The most distinctive feature of this site is a phenylalanine on a surface loop, a greasy, aromatic side chain with an asparagine and a serine right behind it in the sequence. The target is an HMA domain-containing protein; domains of this family typically bind metal ions through a pair of cysteines. The binder is a small designed protein of 81 residues, mostly helix, with a very acidic loop at its start. Nothing here was measured in a laboratory: both the structures and the effects come from a structure prediction model, so whether any of these designs really binds is unknown.

Target sequence: MEKAILQLETLSCPSCMQKIEGALKSVNGIDKDSIKVLFNSSKVKINFDSAVTSIEEIQKAIENVGYPVLKAKVKAA
Starting binder: GDDDDDDDDSPVQRAIDRVNERADREIEPILDEIKRKAIAEVGGGEGLDEAMDRHWLPYKPRVERIMRRAARAVRAIIAAA

Co-folded model of the target and the binder:
């Protein structure tokens, strides 16, 4: 498994975090129990199966609900 | 380019990350309580976002104080580097 760390534009409200989490839960290949949306850091941390999905699909899901991703990186989980 | 992936786990960056992760851990139970109150009010369906925004307002000063403390600590780490 791999770990994605995505830096978002500054999050300003708790409802934004719910929208992001919901979008990510609909992506195949995501470990749904690993989803962390960090309010102070404005980061998303998530484990995923790179045979099923990709960092690009994860970024797309977040941006689809209206939250620009500024940086994304992948590392071994 | 401007990429974080080139960092070699610098001690400065690790210290910054640790400060921000601590702040996020302090904020997490506050966000959980806001969600619980919002769900108790509207049931977790439609209207949850609005309810969370209502319940957020009383907690906002506490969350901002945690974030300001973290920002001060990060600035101090950077200034010492």

The phenylalanine is F39 of the target, followed by N40 and S41. In the starting model, the binder's I27, L31, W56, V63 and M67 all pack against F39, while its N20 and D24 hydrogen-bond around N40. Nearby, target residues P14, S15, Q18 and K19 form a second patch, facing the binder's K35, D49, M52 and W56. Lysines are scattered around both. Each round below makes one or two substitutions in the current best design, called the template, and compares the result with it.

Q: Could you say whether D49N, on the binder's second helix, is a favourable change for predicted binding to the target?

A: Neutral: it is predicted to be neither favourable nor harmful, and the template stays as it is. D49 packs on the target's S15 and forms a salt bridge with K19. N49 has no charge, so the salt bridge goes, but it still packs on both S15 and K19. The binder's K35 also loses its packing on Q18. The likely reading is that this salt bridge adds little to the predicted binding.

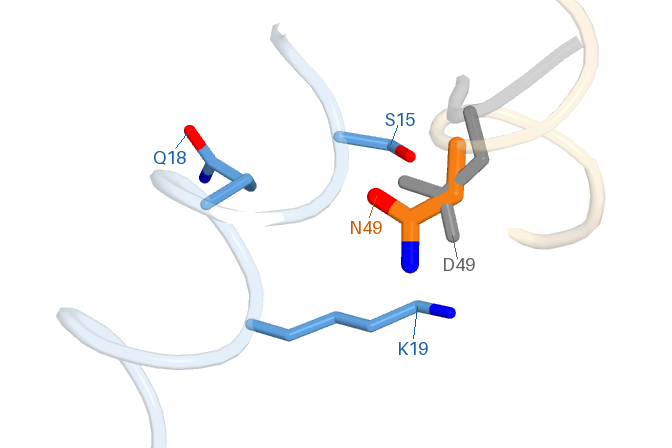
D49N beside target residues S15, Q18 and K19; the old side chain is gray, the new one orange and the target's residues blue. Each close-up shows one of several predicted models, with close polar atoms joined by dashes; the description keeps to bonds found in a majority of the models.

Q: Is predicted binding to the target lower or higher after E21Y, on the binder's first helix?

A: Neither; it is essentially the same, and the template is kept. E21 forms a salt bridge with the target's K45. Y21 gives that up and packs on L38 instead. One kind of contact replaces another, an acid-lysine pair for an aromatic ring against a leucine, and the two may roughly cancel out.

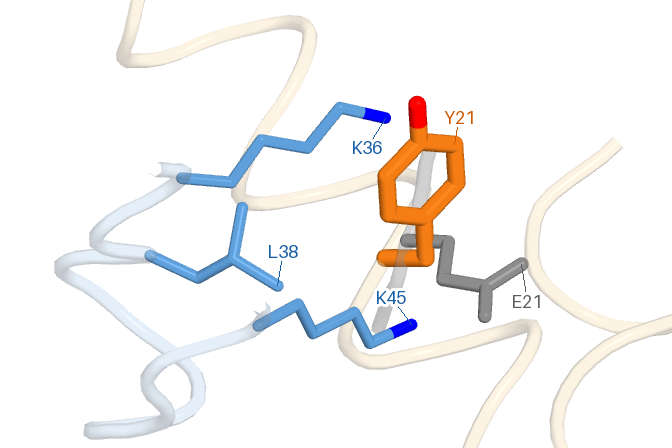
E21Y beside target residues K36, L38 and K45.

Q: Does M67T, on the second helix next to the target's F39 loop, weaken or strengthen predicted binding?

A: Neither; the prediction holds steady, and the template does not change. M67 packs on F39 and N40, and the shorter T67 still packs on both. The binder's K35 loses its packing on Q18, with no visible cost. Threonine is smaller and more polar than methionine, yet it seems to leave enough side chain here to keep the contact.

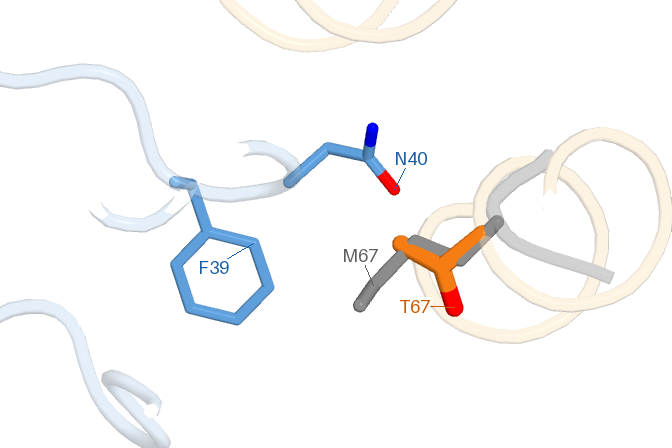
M67T beside target residues F39 and N40.

Q: Would D49L, a leucine in place of the acid on the second helix, be a favourable substitution for predicted binding?

A: Yes, it is predicted to be favourable, and the design with L49 becomes the new template. D49 packs on the target's S15 and pairs with K19. L49 loses the salt bridge but packs on S15, Q18 and K19. K35 again loses its packing on Q18. Asparagine at this position also dropped the charge and made no difference, so losing the charge is probably not what helps; the more likely gain is leucine's larger nonpolar surface.

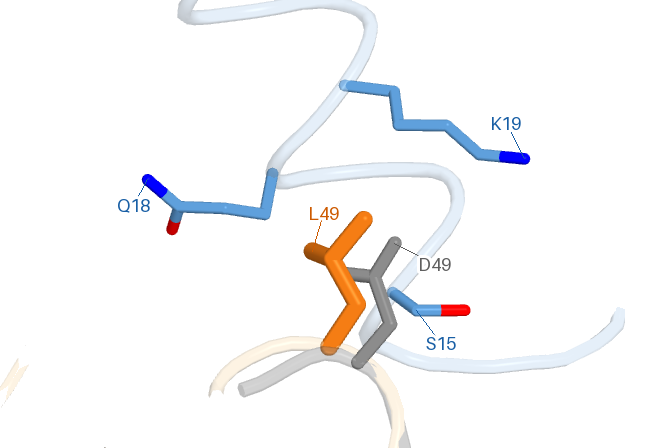
D49L beside target residues S15, Q18 and K19.

Q: Is predicted binding lower or higher after M67A, at the same F39-facing position where threonine was tried?

A: Lower, according to the model, so the template with L49 stays. M67 packs on F39 and N40; A67 has only a faint contact with N40 and none with F39. The backbone hydrogen bond from the binder's N20 to N40 disappears too, while D5 in the acidic loop gains a salt bridge with K73. Alanine is probably just too small to fill this spot, whereas threonine still reached both target residues.

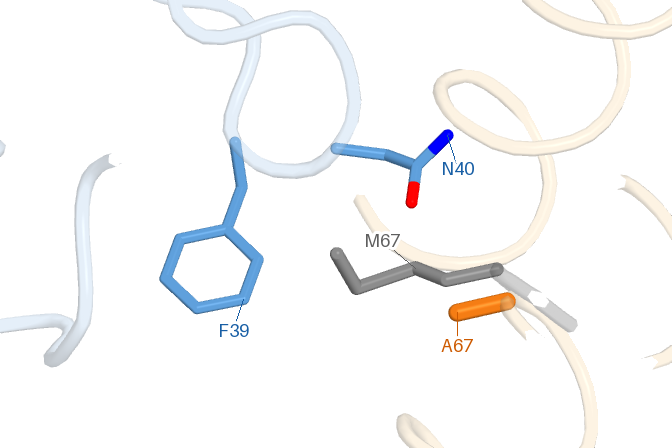
M67A beside target residues F39 and N40.

Q: Does D24W, on the first helix, weaken or strengthen predicted binding to the target?

A: It weakens it in the prediction, and the template is unchanged. D24 is the busiest polar residue of the interface: it packs on L38 and N40, and its side chain hydrogen-bonds to S41 and to the backbone of F39, N40 and S41. W24 makes none of these contacts. The whole binder shifts, and the tryptophan lands on the target's M17, E21, K36 and V37, with a hydrogen bond to the backbone of I35. In the new pose the acidic residues D5, D8 and D17 reach the target's K73, K75 and K45, but N20's backbone hydrogen bond to N40 is lost, as are A23's packing on N40 and L31's on P14. A large, mostly nonpolar ring probably cannot take over the job of a small acid here.

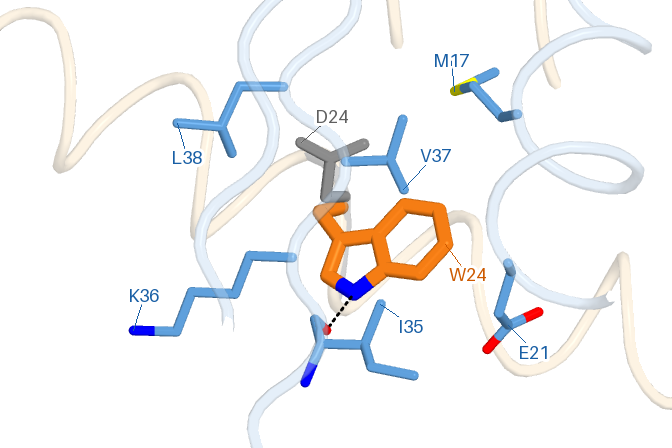
D24W near target residues M17, E21, I35, K36, V37 and L38, with the old binder laid onto the new pose.

Q: Could W56F, a smaller aromatic on the second helix, be called favourable for predicted binding?

A: Yes, the model favours it, and F56 joins L49 in the new template. W56 packs on the target's P14 and F39. F56 keeps P14 but lets go of F39, while its neighbour D53 now packs on S15. The smaller ring may allow the helix to settle better against this patch, though the contacts alone do not prove it.

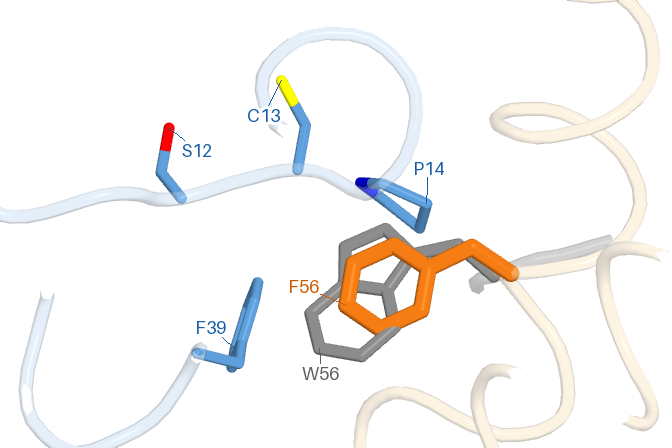
W56F beside target residues S12, C13, P14 and F39.

Q: Is predicted binding lower or higher after N20E/K35R, two substitutions on the first helix?

A: Much lower in the prediction, so the template stays put. N20 hydrogen-bonds to the target's N40 through both its side chain and its backbone. E20 has no such bond, only loose contact with N40, S41 and K43. K35 hydrogen-bonds to Q18, and R35, though still positively charged, merely grazes it. D24 also loses its hydrogen bond to the backbone of S41, and D53 its packing on S15. Swapping a neutral amide for an acid may be part of the problem, but the two substitutions came together and their shares cannot be separated.

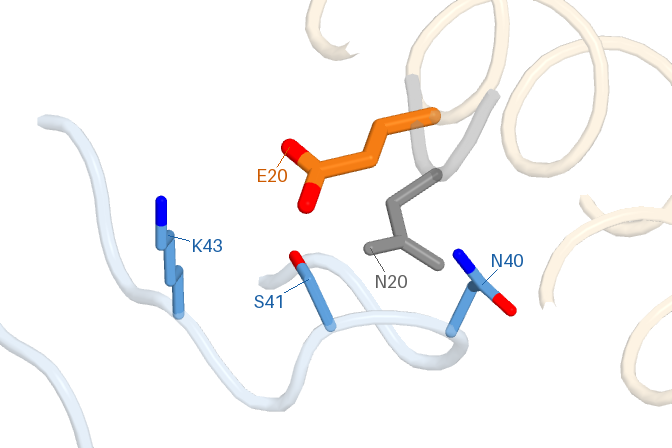
The N20E part of N20E/K35R, beside target residues N40, S41 and K43.

Q: Does G1S/S10P, a pair of substitutions in the loop that begins the binder, weaken or strengthen predicted binding?

A: It strengthens it, as modelled, and S1 and P10 are carried into the new template. Neither position has a steady contact with the target before or after. What changes is around them: D4 now forms a salt bridge with K45, D9 with K73 and D17 with K43. Proline is stiffer than serine, so the loop may hold its acids nearer the lysines, but that is a guess, and the round does not show which substitution matters.

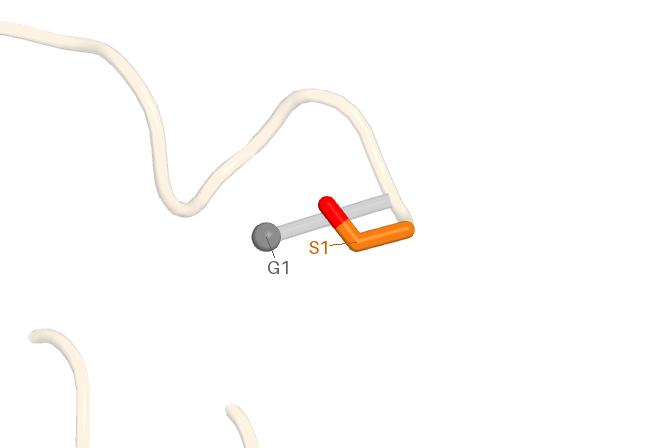
The G1S part of G1S/S10P, with the old binder laid onto the new pose and no target residue close enough to be drawn.

Q: Would you call D53S, on the second helix facing the target's S15, favourable for predicted binding?

A: No, it is predicted to be strongly unfavourable, and the template is kept. In this template D53 packs on S15 and hydrogen-bonds to both its side chain and its backbone. S53 is left with only a slight contact. Serine is polar too, but shorter and uncharged, and it probably cannot reach S15 as the aspartate does.

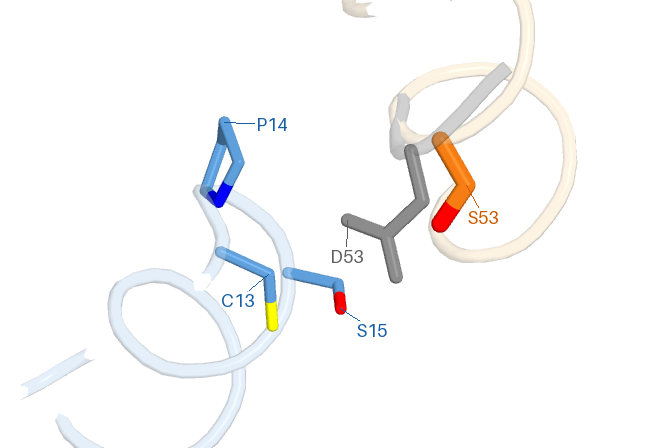
D53S beside target residues C13, P14 and S15.

Q: Is predicted binding lower or higher after I34V, on the first helix?

A: Neither; the model sees essentially no difference, and the template remains. I34 has no steady contact with the target, and V34 does little more than brush P14. The two side chains are both nonpolar and differ by one carbon, so a flat result at the edge of the interface is no surprise.

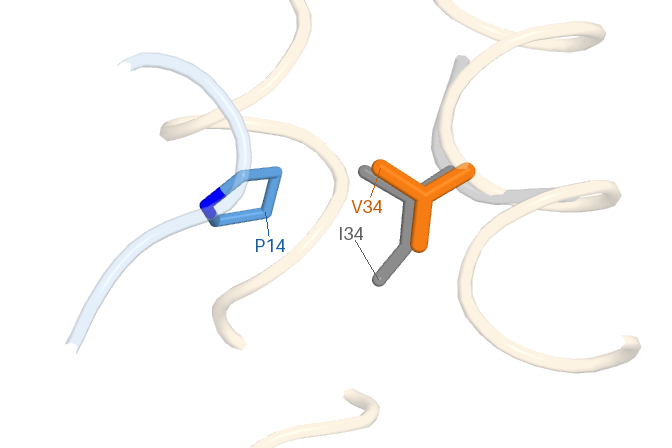
I34V beside target residue P14.

Q: Does D7P, in the acidic loop, weaken or strengthen predicted binding to the target?

A: Neither; the prediction is steady, and the template stays. D7 makes no steady contact with the target, and nor does P7. One negative charge is gone from the loop, but several neighbours still carry theirs, which may be why its loss goes unnoticed.

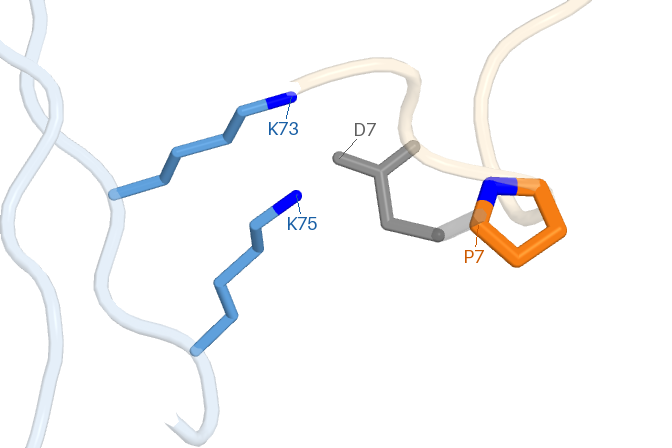
D7P in the acidic loop, near target residues K73 and K75.

Q: Might D53W, a large aromatic at the position facing S15, be a favourable substitution for predicted binding?

A: No, the model rates it as strongly unfavourable, and the template does not change. D53's hydrogen bonds to S15 and its packing there all vanish. W53 packs on C13 instead. As with serine, the aspartate's contacts with S15 are lost, and extra size does not make up for them in the prediction. This spot seems to call for a compact acid rather than a bulky ring.

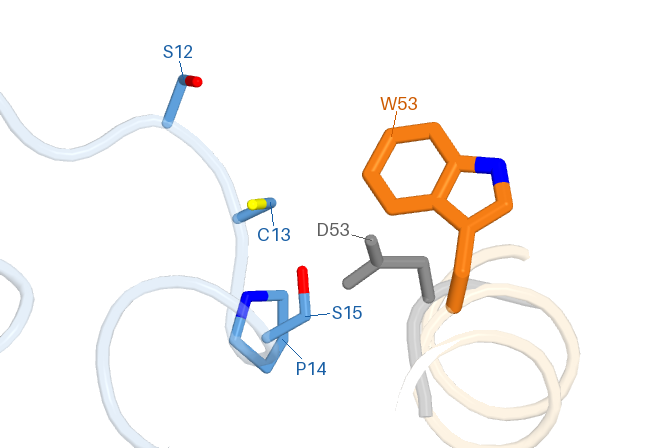
D53W beside target residues S12, C13, P14 and S15.

Q: Is predicted binding lower or higher after D4Y/D53N, one substitution in the acidic loop and one on the second helix?

A: Lower, the model says, and the template stays. D4 loses its salt bridge with K45, although Y4 makes a backbone hydrogen bond to K75. N53 keeps a hydrogen bond to S15 but loses the one to its backbone, along with the packing. D9's salt bridge with K73 goes as well. Asparagine is nearly the same size as aspartate but uncharged, and that may matter here; this round alone cannot say which substitution is responsible.

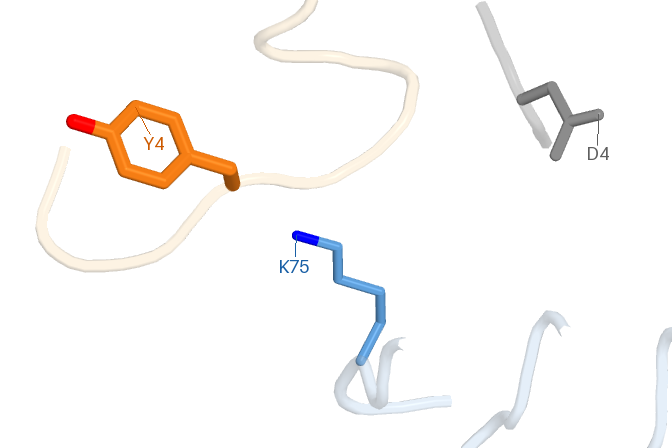
The D4Y part of D4Y/D53N, beside target residue K75, with the old binder laid onto the new pose.

Q: Does D4Y on its own weaken or strengthen predicted binding?

A: Neither; it is predicted to hold steady, and the template is unchanged. D4's salt bridge with K45 is lost, and Y4 finds no steady contact of its own. Other acids, such as E21, remain close to K45, which may soften the loss. The result also throws light on the D4Y/D53N pair: since D4Y alone is neutral, the drop there probably comes from D53N, or from the two acting together.

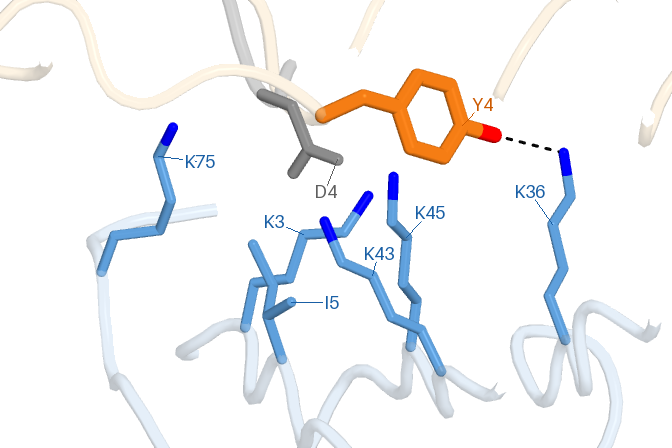
D4Y near target residues K3, I5, K36, K43, K45 and K75.

Q: Could you say whether N20H/M67I, one substitution on each helix beside the F39 loop, is favourable for predicted binding?

A: No, it is predicted to be strongly unfavourable, and the template stays. The contacts do not explain why. H20 keeps both the side-chain and the backbone hydrogen bond to N40, and I67 still packs on F39 and N40, just as M67 does. The two substitutions were made together, so neither can be blamed by itself.

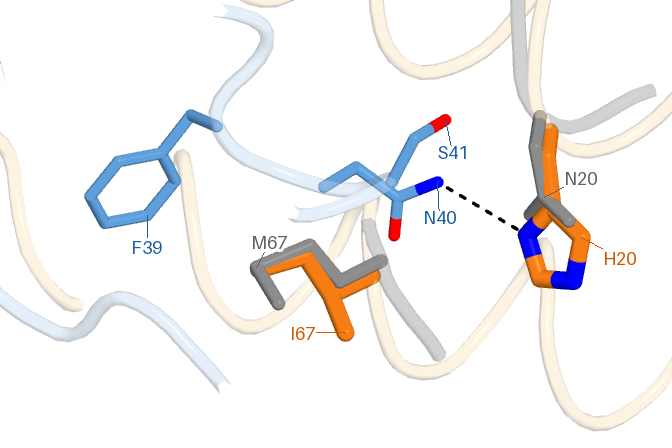
N20H/M67I beside target residues F39, N40 and S41.

Q: Is predicted binding lower or higher after D4E, which keeps the negative charge in the loop but lengthens the side chain?

A: Neither; it comes out essentially the same, and the template is kept. E4 is still an acid, yet the salt bridge with K45 is missing from the model and no steady contact replaces it. Tyrosine gave the same flat result, so this single salt bridge appears to be dispensable in the prediction.

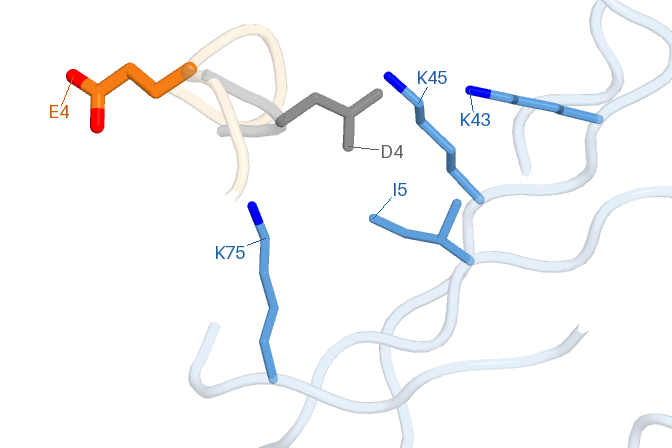
D4E near target residues I5, K43, K45 and K75.

Q: Does I27V/F56L, which trims a nonpolar side chain on each helix, weaken or strengthen predicted binding?

A: It weakens it greatly in the prediction, and the template stands. I27 packs on F39, but the smaller V27 only skims it. L56 still packs on P14, as F56 does, but without an aromatic ring. Further away, D4 loses its salt bridge with K45, N20 its backbone hydrogen bond to N40, and D53 its hydrogen bond to the backbone of S15. Less nonpolar bulk near F39 is a plausible cause, though the pair cannot be split into separate effects.

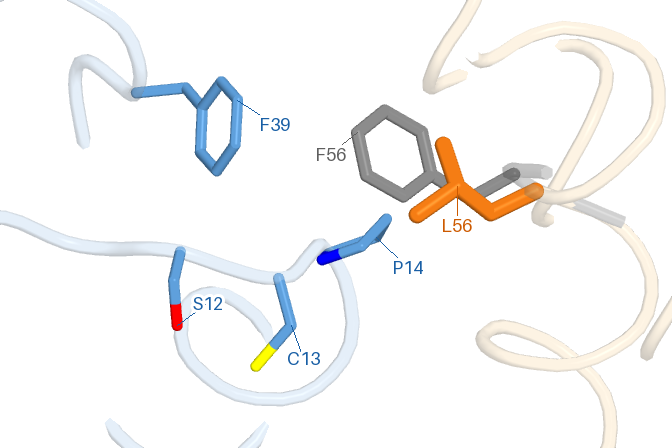
The F56L part of I27V/F56L, beside target residues S12, C13, P14 and F39.

The best design overall is therefore the template that came out of the G1S/S10P round. It carries G1S/S10P/D49L/W56F relative to the starting binder, and its binding is predicted to be far better than the start's.

Final binder: SDDDDDDDDPPVQRAIDRVNERADREIEPILDEIKRKAIAEVGGGEGLLEAMDRHFLPYKPRVERIMRRAARAVRAIIAAA

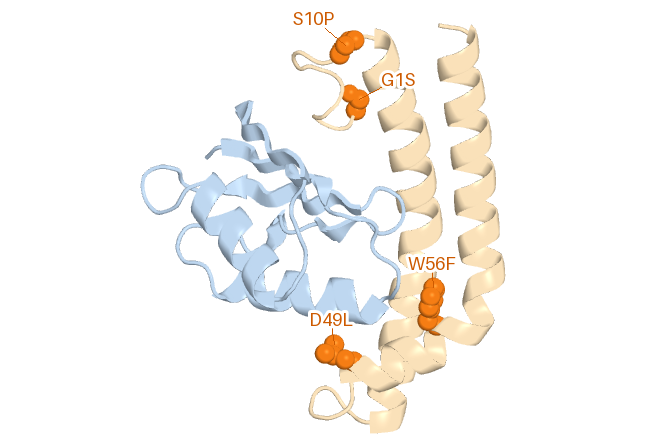
The whole final complex, with the target in pale blue, the binder in pale orange, and the side chains that differ from the start shown as orange spheres.

So what does this target want from a binder? Around F39, the predictions favour nonpolar side chains: I27, L31, V63 and M67 all pack there in the final model. At position 67, threonine does as well as methionine, but alanine is too small. Isoleucine was tried only together with N20H, and that pair did badly for reasons the contacts don't show. Trimming I27 was likewise tested only alongside F56L, so the large predicted loss is a warning about the pair, not a verdict on either.

Beside F39, the N40 and S41 stretch favours a small acid that can accept hydrogen bonds. D24 fills that role, and a tryptophan there moves the whole binder to a poorer predicted pose. N20 also bonds to N40, but both of its substitutions came with a partner, so its own importance remains likely rather than shown.

On the P14 to K19 patch, position 53 gives the clearest lesson: keep the aspartate that holds S15. Serine and tryptophan are both predicted to be far worse, and asparagine probably costs something too. A few residues away the preference reverses, and position 49 does better with a leucine than with either aspartate or asparagine. At position 56, phenylalanine is predicted to beat tryptophan against P14; leucine is untested on its own.

Finally, the target's lysines, K3, K43, K45 and K73, attract the binder's acids, and the final model has salt bridges to all of them. The predictions favour having negative charge in that region without depending on any one residue tested: D4, D7 and E21 could each be replaced with little predicted change. What to avoid, then, is a bulky ring where a small acid is hydrogen-bonding, too small a side chain against F39, and the assumption that every salt bridge in a model is worth protecting.